# Reshaping a minibinder against ribosomal protein eS4

Our target was the small ribosomal subunit protein eS4 from Rhabditida.

Target sequence: MVAAQPNATPCIRPCLAPHQGRRQGRTEFRFPAGFMDVITIEKTNETFRLLYDVKGRFTIHRITKQEGQFKLLKVVKTAVGAKGIPYLTTHDNRTIRYPDPHIKRDDTIVFDLVNNKITDYVKFDAGNLCMITGGRNMGRVGIVGHRERHPGSFDIVHIKDAVGNTFATRLNNVFIIGKGNNALVSLPSGKGIKLSIAEKRDKRLAAMTKA

Starting minibinder: GRYRIIFRRDDRDDRRLRRLFRELRRFFRRDDRRGDRVVIIDIDDDGTVTVEFIDRRDGFRETFVFEADDDPEVFLEILLVMLNFFERQLRRRR

Co-folded model of the target and the binder:
């Protein structure tokens, strides 16, 4: 009897340290190590994805095994290496050679963890769904809107969430997670919507009267 | 592990939770002569678990949130993942 299928690759391996050369520098992980990683517990056959909640804390979100076969990676750099070999670098410090040349910095790729290859990508464009990975709005989810270009400085991106609230953040905090309004990964409870204290109270009171 | 464990809001009258807390106390109850590491576990009334790992020497801390699972083995395995993550980050800082 075959006890279990071999797991292709547990995604909790100790990858992902950005090499800054020094552990003490102002090492600012724009994408803290582990974001978007798939966690597989073989003993219980459970699969999870590491995401953020709207308070900016890591949340360990249960996903299906099928969803656990890929993760989303933000492209942080595209370049041409020695010998003219094109490559891109991702937020978890992967280097992928010979990528589709249409894939640019700030795009999101769908990375197959079983076959170690890019299977799809989503452009950074207005209208696409994103999660915020830094700053005051960390963990919030919404649709990318207007982008303010600031040559020599930080571009600002305006985001509109599903309840209509808008906020702004730096481009480096924006992680595209979907094509249009269609998320490519399942989202934690609340789906990245940050409610005010009054909105939370009203929702709680409505739930109590639903008897 | 080598962690002092602190439970916040740990007083559900659920036999499963009491059993889980005993296992967690055994898992983390090790003599740590340095005493610099703390794990704080808070289980909310709606089943939301907040776990904070703290290394007091370096001032480094990390907070994780997940939904409680009825199976203590799943809960413990999730804690092991979080612990390994935290300890890898500590090693990189040292």
């Amino acid at each position: 009897m075959v006890a279990a299928q071999p797991n292709a690759t547990p995604c909790i391996r100790p990858c992902l340290a950005p090499h800054q050369g020094r552990r003490q520098g102002r090492t600012e992980f724009r994408f803290p190590a582990g974001f978007m990683d798939v966690i597989t517990i073989e003993k219980t056959n459970e699969t999870f994805r590491l995401l953020y909640d709207v308070k900016g804390r890591f949340t360990i979100h249960r996903i299906t095994k099928q969803e656990g076969q890929f993760k989303l990676l933000k492209v942080v750099k595209t370049a041409v290496g020695a010998k003219g070999i094109p490559y891109l670098t991702t937020h978890d410090n992967r280097t992928i050679r010979y990528p589709d040349p249409h894939i640019k910095r700030d795009d999101t790729i769908v990375f197959d963890l079983v076959n170690n290859k890019i299977t799809d990508y989503v452009k950074f464009d207005a209208g696409n769904l994103c999660m915020i990975t830094g700053g005051r709005n960390m963990g919030r989810v919404g649709i990318v809107g207007h982008r303010e270009r600031h040559p020599g400085s930080f571009d600002i991106v305006h985001i509109k969430d599903a309840v209509g609230n808008t906020f702004a953040t730096r481009l480096n905090n924006v992680f595209i997670i979907g094509k249009g309004n269609n998320a490519l990964v399942s989202l934690p409870s609340g789906k990245g919507i940050k409610l005010s204290i009054a909105e939370k109270r009203d929702k709680r009171l409505a739930a109590m009267t639903k008897a | 592990g080598r962690y002092r464990i602190i439970f916040r809001r740990d007083d559900r009258d659920d036999r499963r939770l009491r059993r889980l807390f005993r296992e967690l106390r055994r898992f983390f109850r090790r003599d740590d002569r340095r005493g610099d590491r703390v794990v704080i576990i808070d289980i909310d009334d709606d089943g939301t678990v907040t776990v904070e790992f703290i290394d007091r020497r370096d001032g480094f801390r990390e907070t994780f949130v997940f939904e409680a699972d009825d199976d203590p083995e799943v809960f413990l395995e999730i804690l092991l993942v979080m612990l390994n993550f935290f300890e890898r980050q500590l090693r990189r800082r040292r």

Every structure and outcome here came from computation, not from laboratory measurement.

## 1. Arginine 30 to asparagine

We began in the binder's first helix, changing arginine 30 to asparagine. The arginine had no consistent contact with the target. The substitution was computed to be neutral, so the starting design remained the running best. Asn30 made no lasting contact either, which probably explains the indifference.

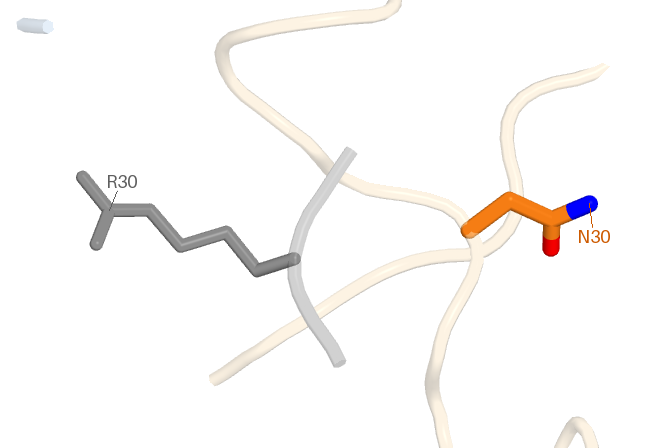
Arginine 30 to asparagine, with no target residue near enough to draw; close-ups show old side chains in gray, new ones in orange and target residues in blue. The close-ups each come from a single predicted structure, whose polar contacts are dashed; the text goes by what most predictions agree on, which may be fewer bonds.

## 2. Phenylalanine 85 to alanine

In the binder's second helix, phenylalanine 85 went to alanine. Its ring had rested against the target's Ala33 and Phe58. This candidate was predicted to destabilize the complex and was dropped. Ala85 only grazed target Ala33 and no longer reached Phe58. A methyl group was probably too small to cover this nonpolar patch.

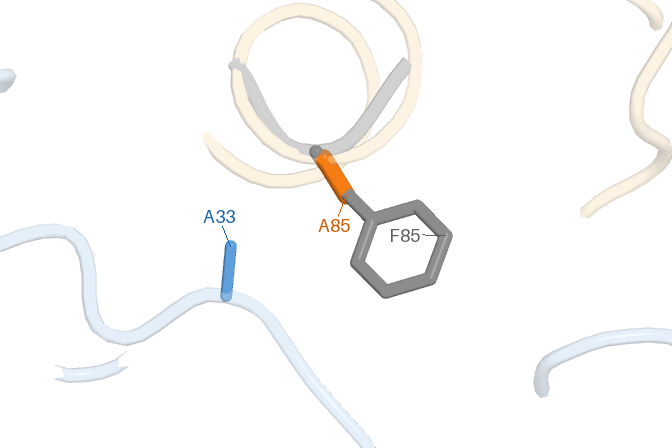
Phenylalanine 85 to alanine, beside target Ala33.

## 3. Aspartate 69 to threonine

Next came aspartate 69 to threonine, in a binder loop. The aspartate had formed a salt bridge with target Arg62 while lying near the like-charged target Glu46. Predicted stability hardly moved, and the running best stood. Threonine gave up both interactions, so perhaps losing an attraction and a repulsion together evened out.

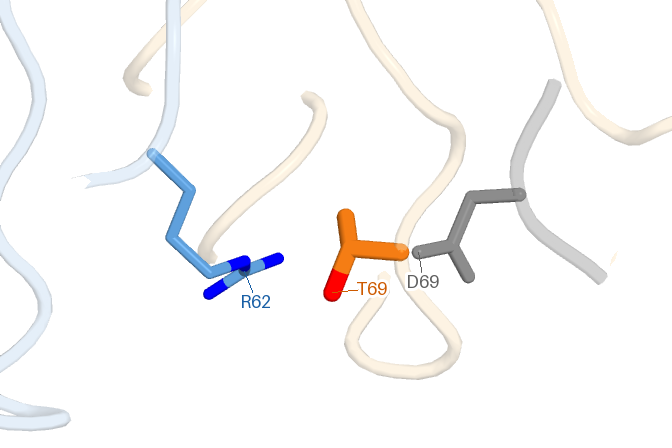
Aspartate 69 to threonine, with target Arg62.

## 4. Isoleucine 78 to leucine and arginine 92 to phenylalanine

This candidate carried two substitutions in the second helix: isoleucine 78 to leucine and arginine 92 to phenylalanine. Ile78 had sat against the target's Phe48 and Ile60, while Arg92 had just brushed target Arg23.

Together they were predicted to stabilize the complex, and both entered the running best. Leu78 kept both hydrophobic partners and added target Ile41, whereas Phe92 found no regular partner. Leucine's different branching may have suited the patch, but we could not divide the credit between the two changes.

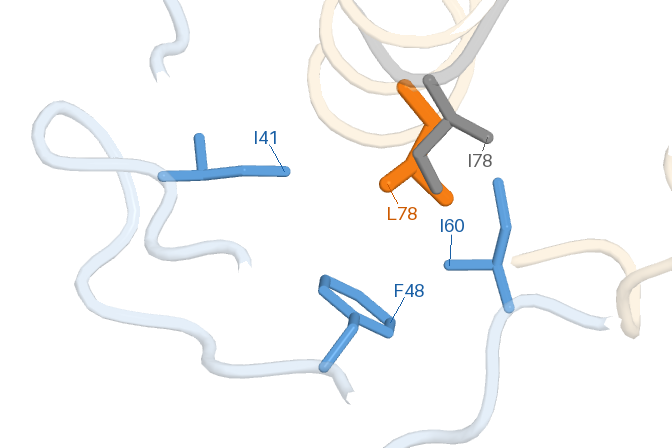
Isoleucine 78 to leucine, among target Ile41, Phe48 and Ile60.

## 5. Phenylalanine 64 to proline

Now we turned to the binder's fourth strand, which paired with a target strand, and changed phenylalanine 64 to proline. The ring had lain against target Leu50 and Phe58. The computed effect was strongly unfavorable, and the candidate was discarded. Proline made only glancing contact with target Phe58 and Ile60. It likely cost twice over, removing a broad hydrophobic surface and constraining a backbone that needed to stay extended.

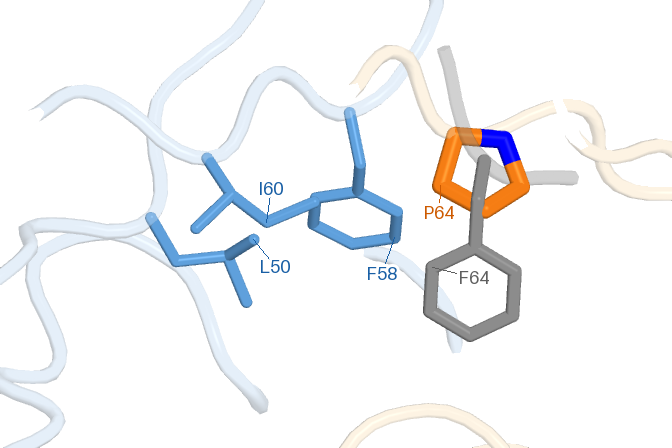
Phenylalanine 64 to proline, near target Leu50, Phe58 and Ile60.

## 6. Arginine 93 to lysine

Near the binder's C-terminus, arginine 93 became lysine. The arginine had no persistent target partner. The prediction was essentially unchanged, and we kept the running best. Lysine preserved the positive charge and likewise stayed unengaged, so there was presumably little to gain or lose.

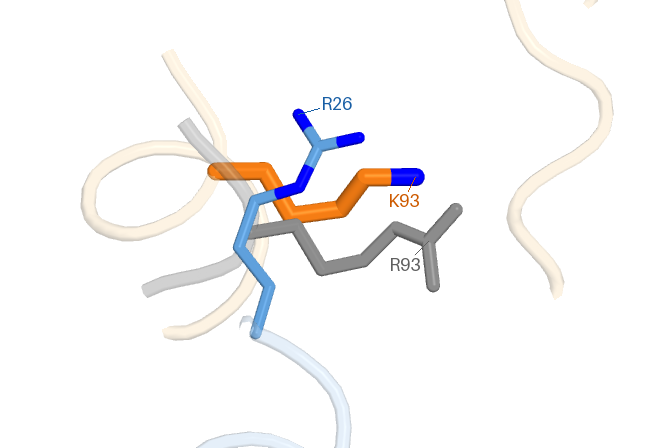
Arginine 93 to lysine, with target Arg26.

## 7. Glutamate 73 to glutamine

Back in the second helix, glutamate 73 went to glutamine. The glutamate had leaned on target Lys43 and formed a salt bridge with it. This came out neutral in the calculation and was not retained. Glutamine still touched that lysine but lost the charge pairing. Exposed salt bridges often contribute little because water competes for them, and that may have applied here.

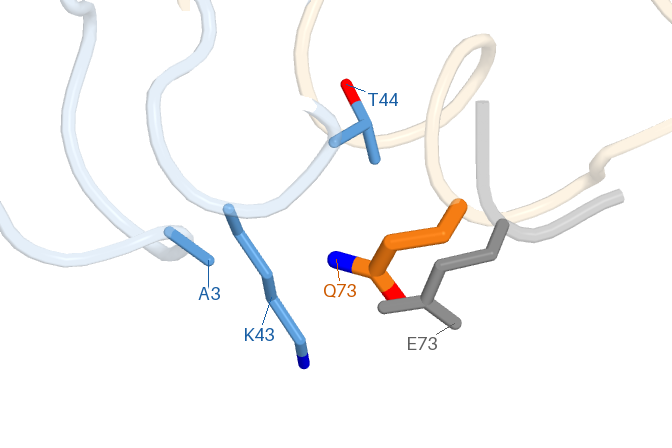
Glutamate 73 to glutamine, near target Ala3, Lys43 and Thr44.

## 8. Valine 65 to proline and phenylalanine 92 to threonine

Here valine 65 went to proline in the fourth strand, and phenylalanine 92 to threonine in the second helix. Val65 had touched target Arg57, and its backbone had hydrogen-bonded to target Thr59 and to the backbones of Phe58 and Ile60. Phe92 had no regular contact.

The pair was predicted to destabilize the complex severely, and neither was kept. Pro65 touched target Arg57, Phe58 and Thr59 but made none of those hydrogen bonds, and binder Thr63 lost its backbone bond to Phe58. Thr92 stayed unengaged. New salt bridges from binder Asp44 to target Lys55 and Arg57 did not compensate. Proline has no amide hydrogen to donate, so broken strand pairing was the likely cause, although the substitutions were not tested separately.

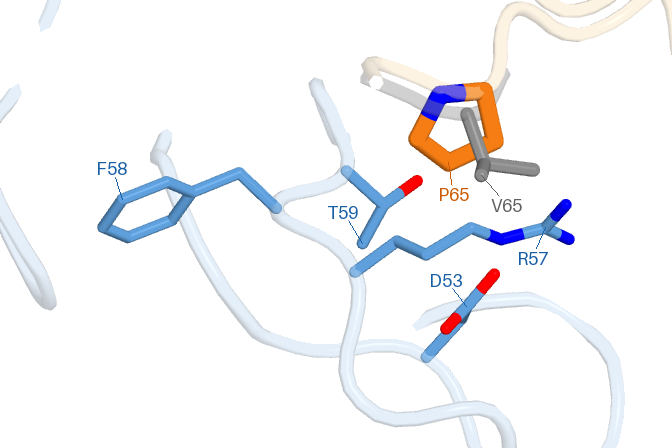
Valine 65 to proline, facing target Asp53, Arg57, Phe58 and Thr59.

## 9. Leucine 78 to tyrosine

We then changed leucine 78 to tyrosine. The leucine had nestled among the target's Ile41, Phe48 and Ile60. A large destabilization was predicted, so leucine stayed. Tyr78 reached the first two but lost Ile60, and the salt bridge from binder Asp69 to target Arg62 disappeared. The rigid, hydroxyl-tipped ring probably fitted poorly in a space that accommodated branched aliphatic side chains.

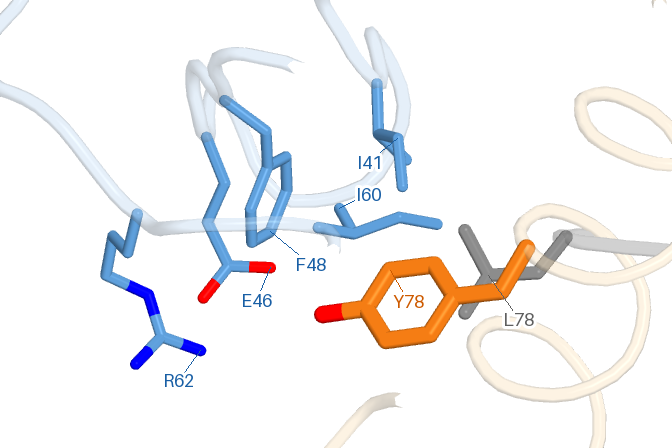
Leucine 78 to tyrosine, with target Ile41, Glu46, Phe48, Ile60 and Arg62.

## 10. Leucine 78 to arginine

At the same position, leucine 78 went to arginine, again replacing the side chain that met target Ile41, Phe48 and Ile60. This was computed to be unfavorable, though less so than tyrosine, and was set aside. Arg78 kept Phe48 and Ile60 and formed a salt bridge with target Glu46, but it also approached the positive target Arg62. Its flexible stem may have partly imitated leucine, while its charge was costly beside a hydrophobic patch and another arginine.

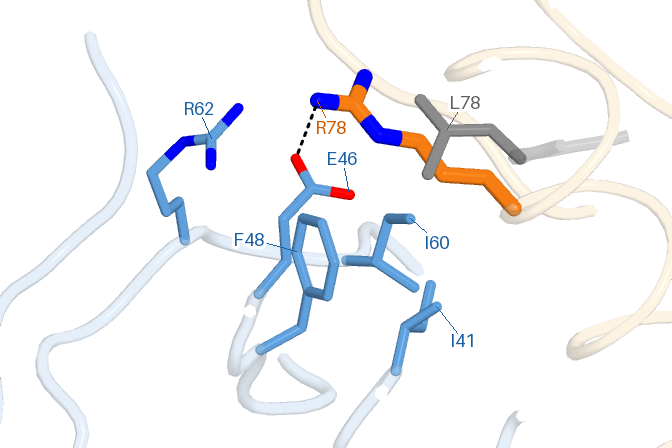
Leucine 78 to arginine, with target Ile41, Glu46, Phe48, Ile60 and Arg62.

## 11. Valine 65 to tryptophan

Returning to the fourth strand, we changed valine 65 to tryptophan. Recall that valine had touched target Arg57 and hydrogen-bonded through its backbone to Phe58, Thr59 and Ile60. The substitution was predicted to be highly unfavorable, and valine remained.

Trp65 kept the backbone bonds to Phe58 and Ile60, though not the bond to Thr59. It touched target Asp53, Arg57 and Thr59, and even hydrogen-bonded to Asp53. These contacts did not explain so large a loss. Possibly the position needed valine's compact shape and strand preference, a combination that neither tryptophan nor proline offered.

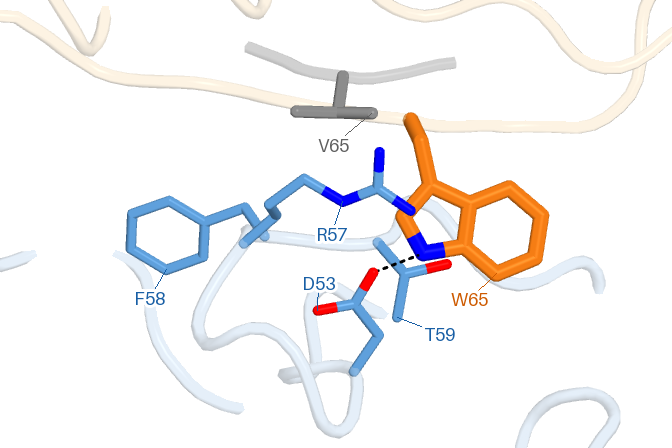
Valine 65 to tryptophan, facing target Asp53, Arg57, Phe58 and Thr59.

## 12. Phenylalanine 85 to valine

The next candidate changed phenylalanine 85 to valine, replacing the helix ring that lay against target Ala33 and Phe58. It was computed to be favorable and became the running best. Val85 held on to Phe58 and met target Gly34 as the binder resettled, although binder Leu78 slipped away from target Ile41. Compare the earlier alanine, which lost Phe58. Valine may have been large enough to reach that ring, yet small enough to sit comfortably beside the target's loop.

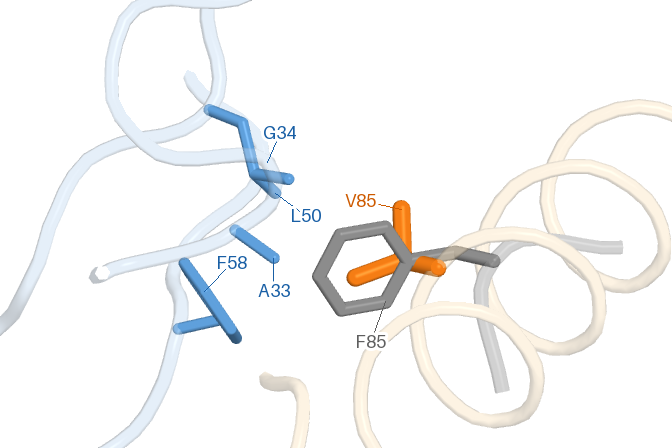
Phenylalanine 85 to valine, among target Ala33, Gly34, Leu50 and Phe58.

## 13. Phenylalanine 66 to methionine

In the fourth strand, phenylalanine 66 became methionine. The ring had contacted target Ile60. No appreciable change was predicted, so phenylalanine was retained. Methionine touched the same isoleucine, suggesting that a flexible nonpolar chain could stand in for the ring. Binder Val65 lost its hydrogen bond to target Thr59 at no evident cost.

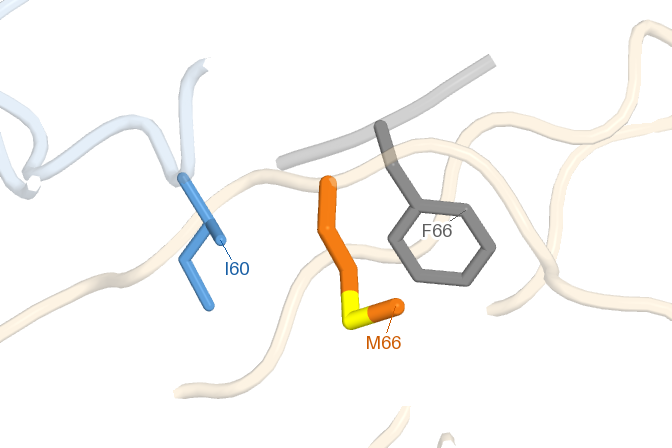
Phenylalanine 66 to methionine, against target Ile60.

## 14. Leucine 83 to isoleucine

In the second helix, leucine 83 went to isoleucine. The leucine had made no sustained contact with the target. This substitution was predicted to stabilize the complex, giving a new running best.

Ile83 did not engage the target either, but its neighbors did. Binder Glu77 gained contact with target Ile12, while binder Asn84 met target Phe31 and hydrogen-bonded to the backbone of Pro32. The benefit was presumably indirect, perhaps through a change in how the helix was seated.

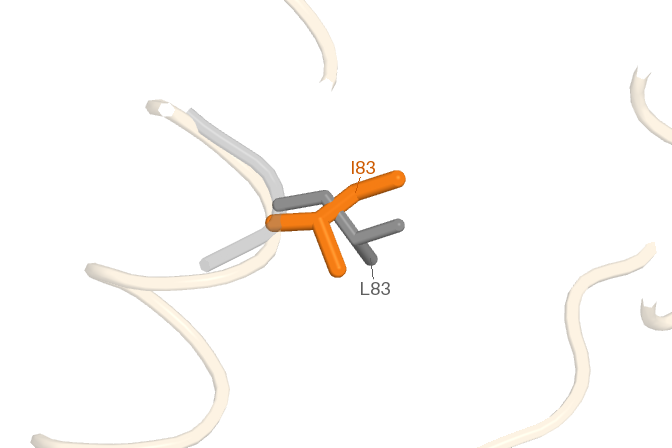
Leucine 83 to isoleucine, with no target residue close enough to show.

## 15. Leucine 80 to serine

One helical turn away, leucine 80 became serine. The leucine had only skimmed target Phe31. The computed result was about level with the running best, which we kept. Ser80 had no lasting contact, and the newly gained contacts of binder Glu77 and Asn84 vanished. That cautioned us against crediting those contacts alone for the preceding gain.

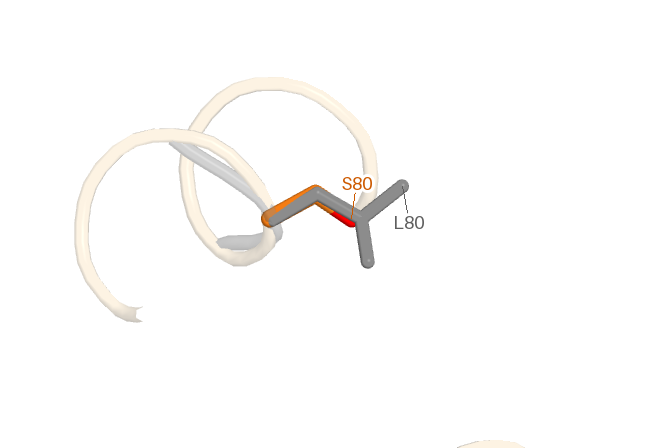
Leucine 80 to serine, with no target residue within drawing range.

## 16. Glutamate 77 to phenylalanine

In the same helix, glutamate 77 went to phenylalanine. The glutamate had lain against target Ile12 and Ile41. This candidate was predicted neither to stabilize nor to destabilize the complex, and was not adopted. Phe77 reached target Phe31, Ile39 and Ile41, a chemically sensible match. However, binder Phe64, Asp69 and Glu73 lost contacts with target Leu50, Arg62 and Lys43, respectively, which may have offset any benefit.

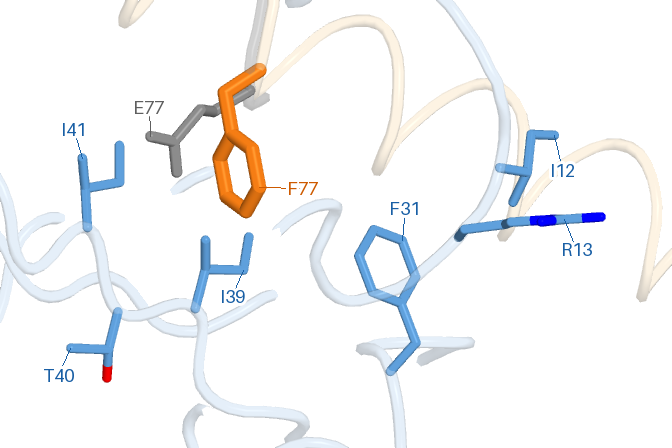
Glutamate 77 to phenylalanine, near target Ile12, Phe31, Ile39 and Ile41.

## What the predictions favored

The overall best was candidate 14, carrying Leu78, Ile83, Val85 and Phe92. It was predicted to form a much more stable complex than the starting design, with a confidently modelled interface.

Final sequence: GRYRIIFRRDDRDDRRLRRLFRELRRFFRRDDRRGDRVVIIDIDDDGTVTVEFIDRRDGFRETFVFEADDDPEVFLELLLVMINVFERQLRFRR

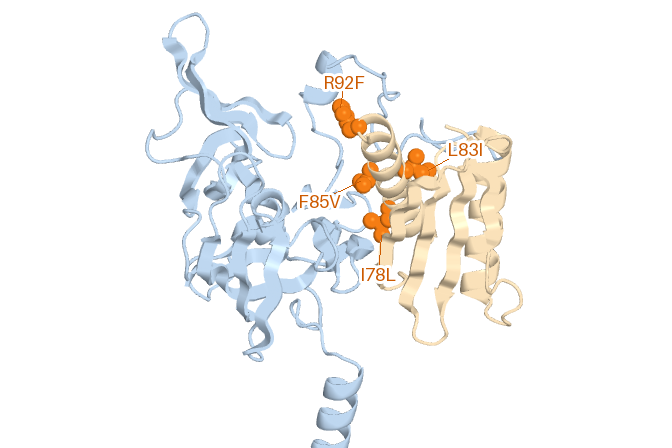
The whole final complex, with the target pale blue, the binder pale orange and side chains that differ from the start as orange spheres.

So what did this target want? First, the predictions favored an intact binder strand, with the backbones of Thr63 and Val65 pairing with target Phe58 and Ile60. Along it, they favored phenylalanine at 64 against target Leu50 and Phe58, compact valine at 65, and a nonpolar residue at 66 against Ile60.

Second, they favored a helix presenting medium-sized aliphatic side chains. Binder Leu78 covered target Ile39, Phe48 and Ile60, and binder Val85 met target Ala33 and Phe58, with binder Val74, Val81 and Met82 completing that face. Isoleucine at binder position 83 helped without touching the target, while the salt bridges from binder positions 69 and 73 each seemed dispensable.

The changes to avoid, by these predictions, were proline in the pairing strand, tryptophan at 65, tyrosine or arginine at 78, and a side chain as small as alanine at 85.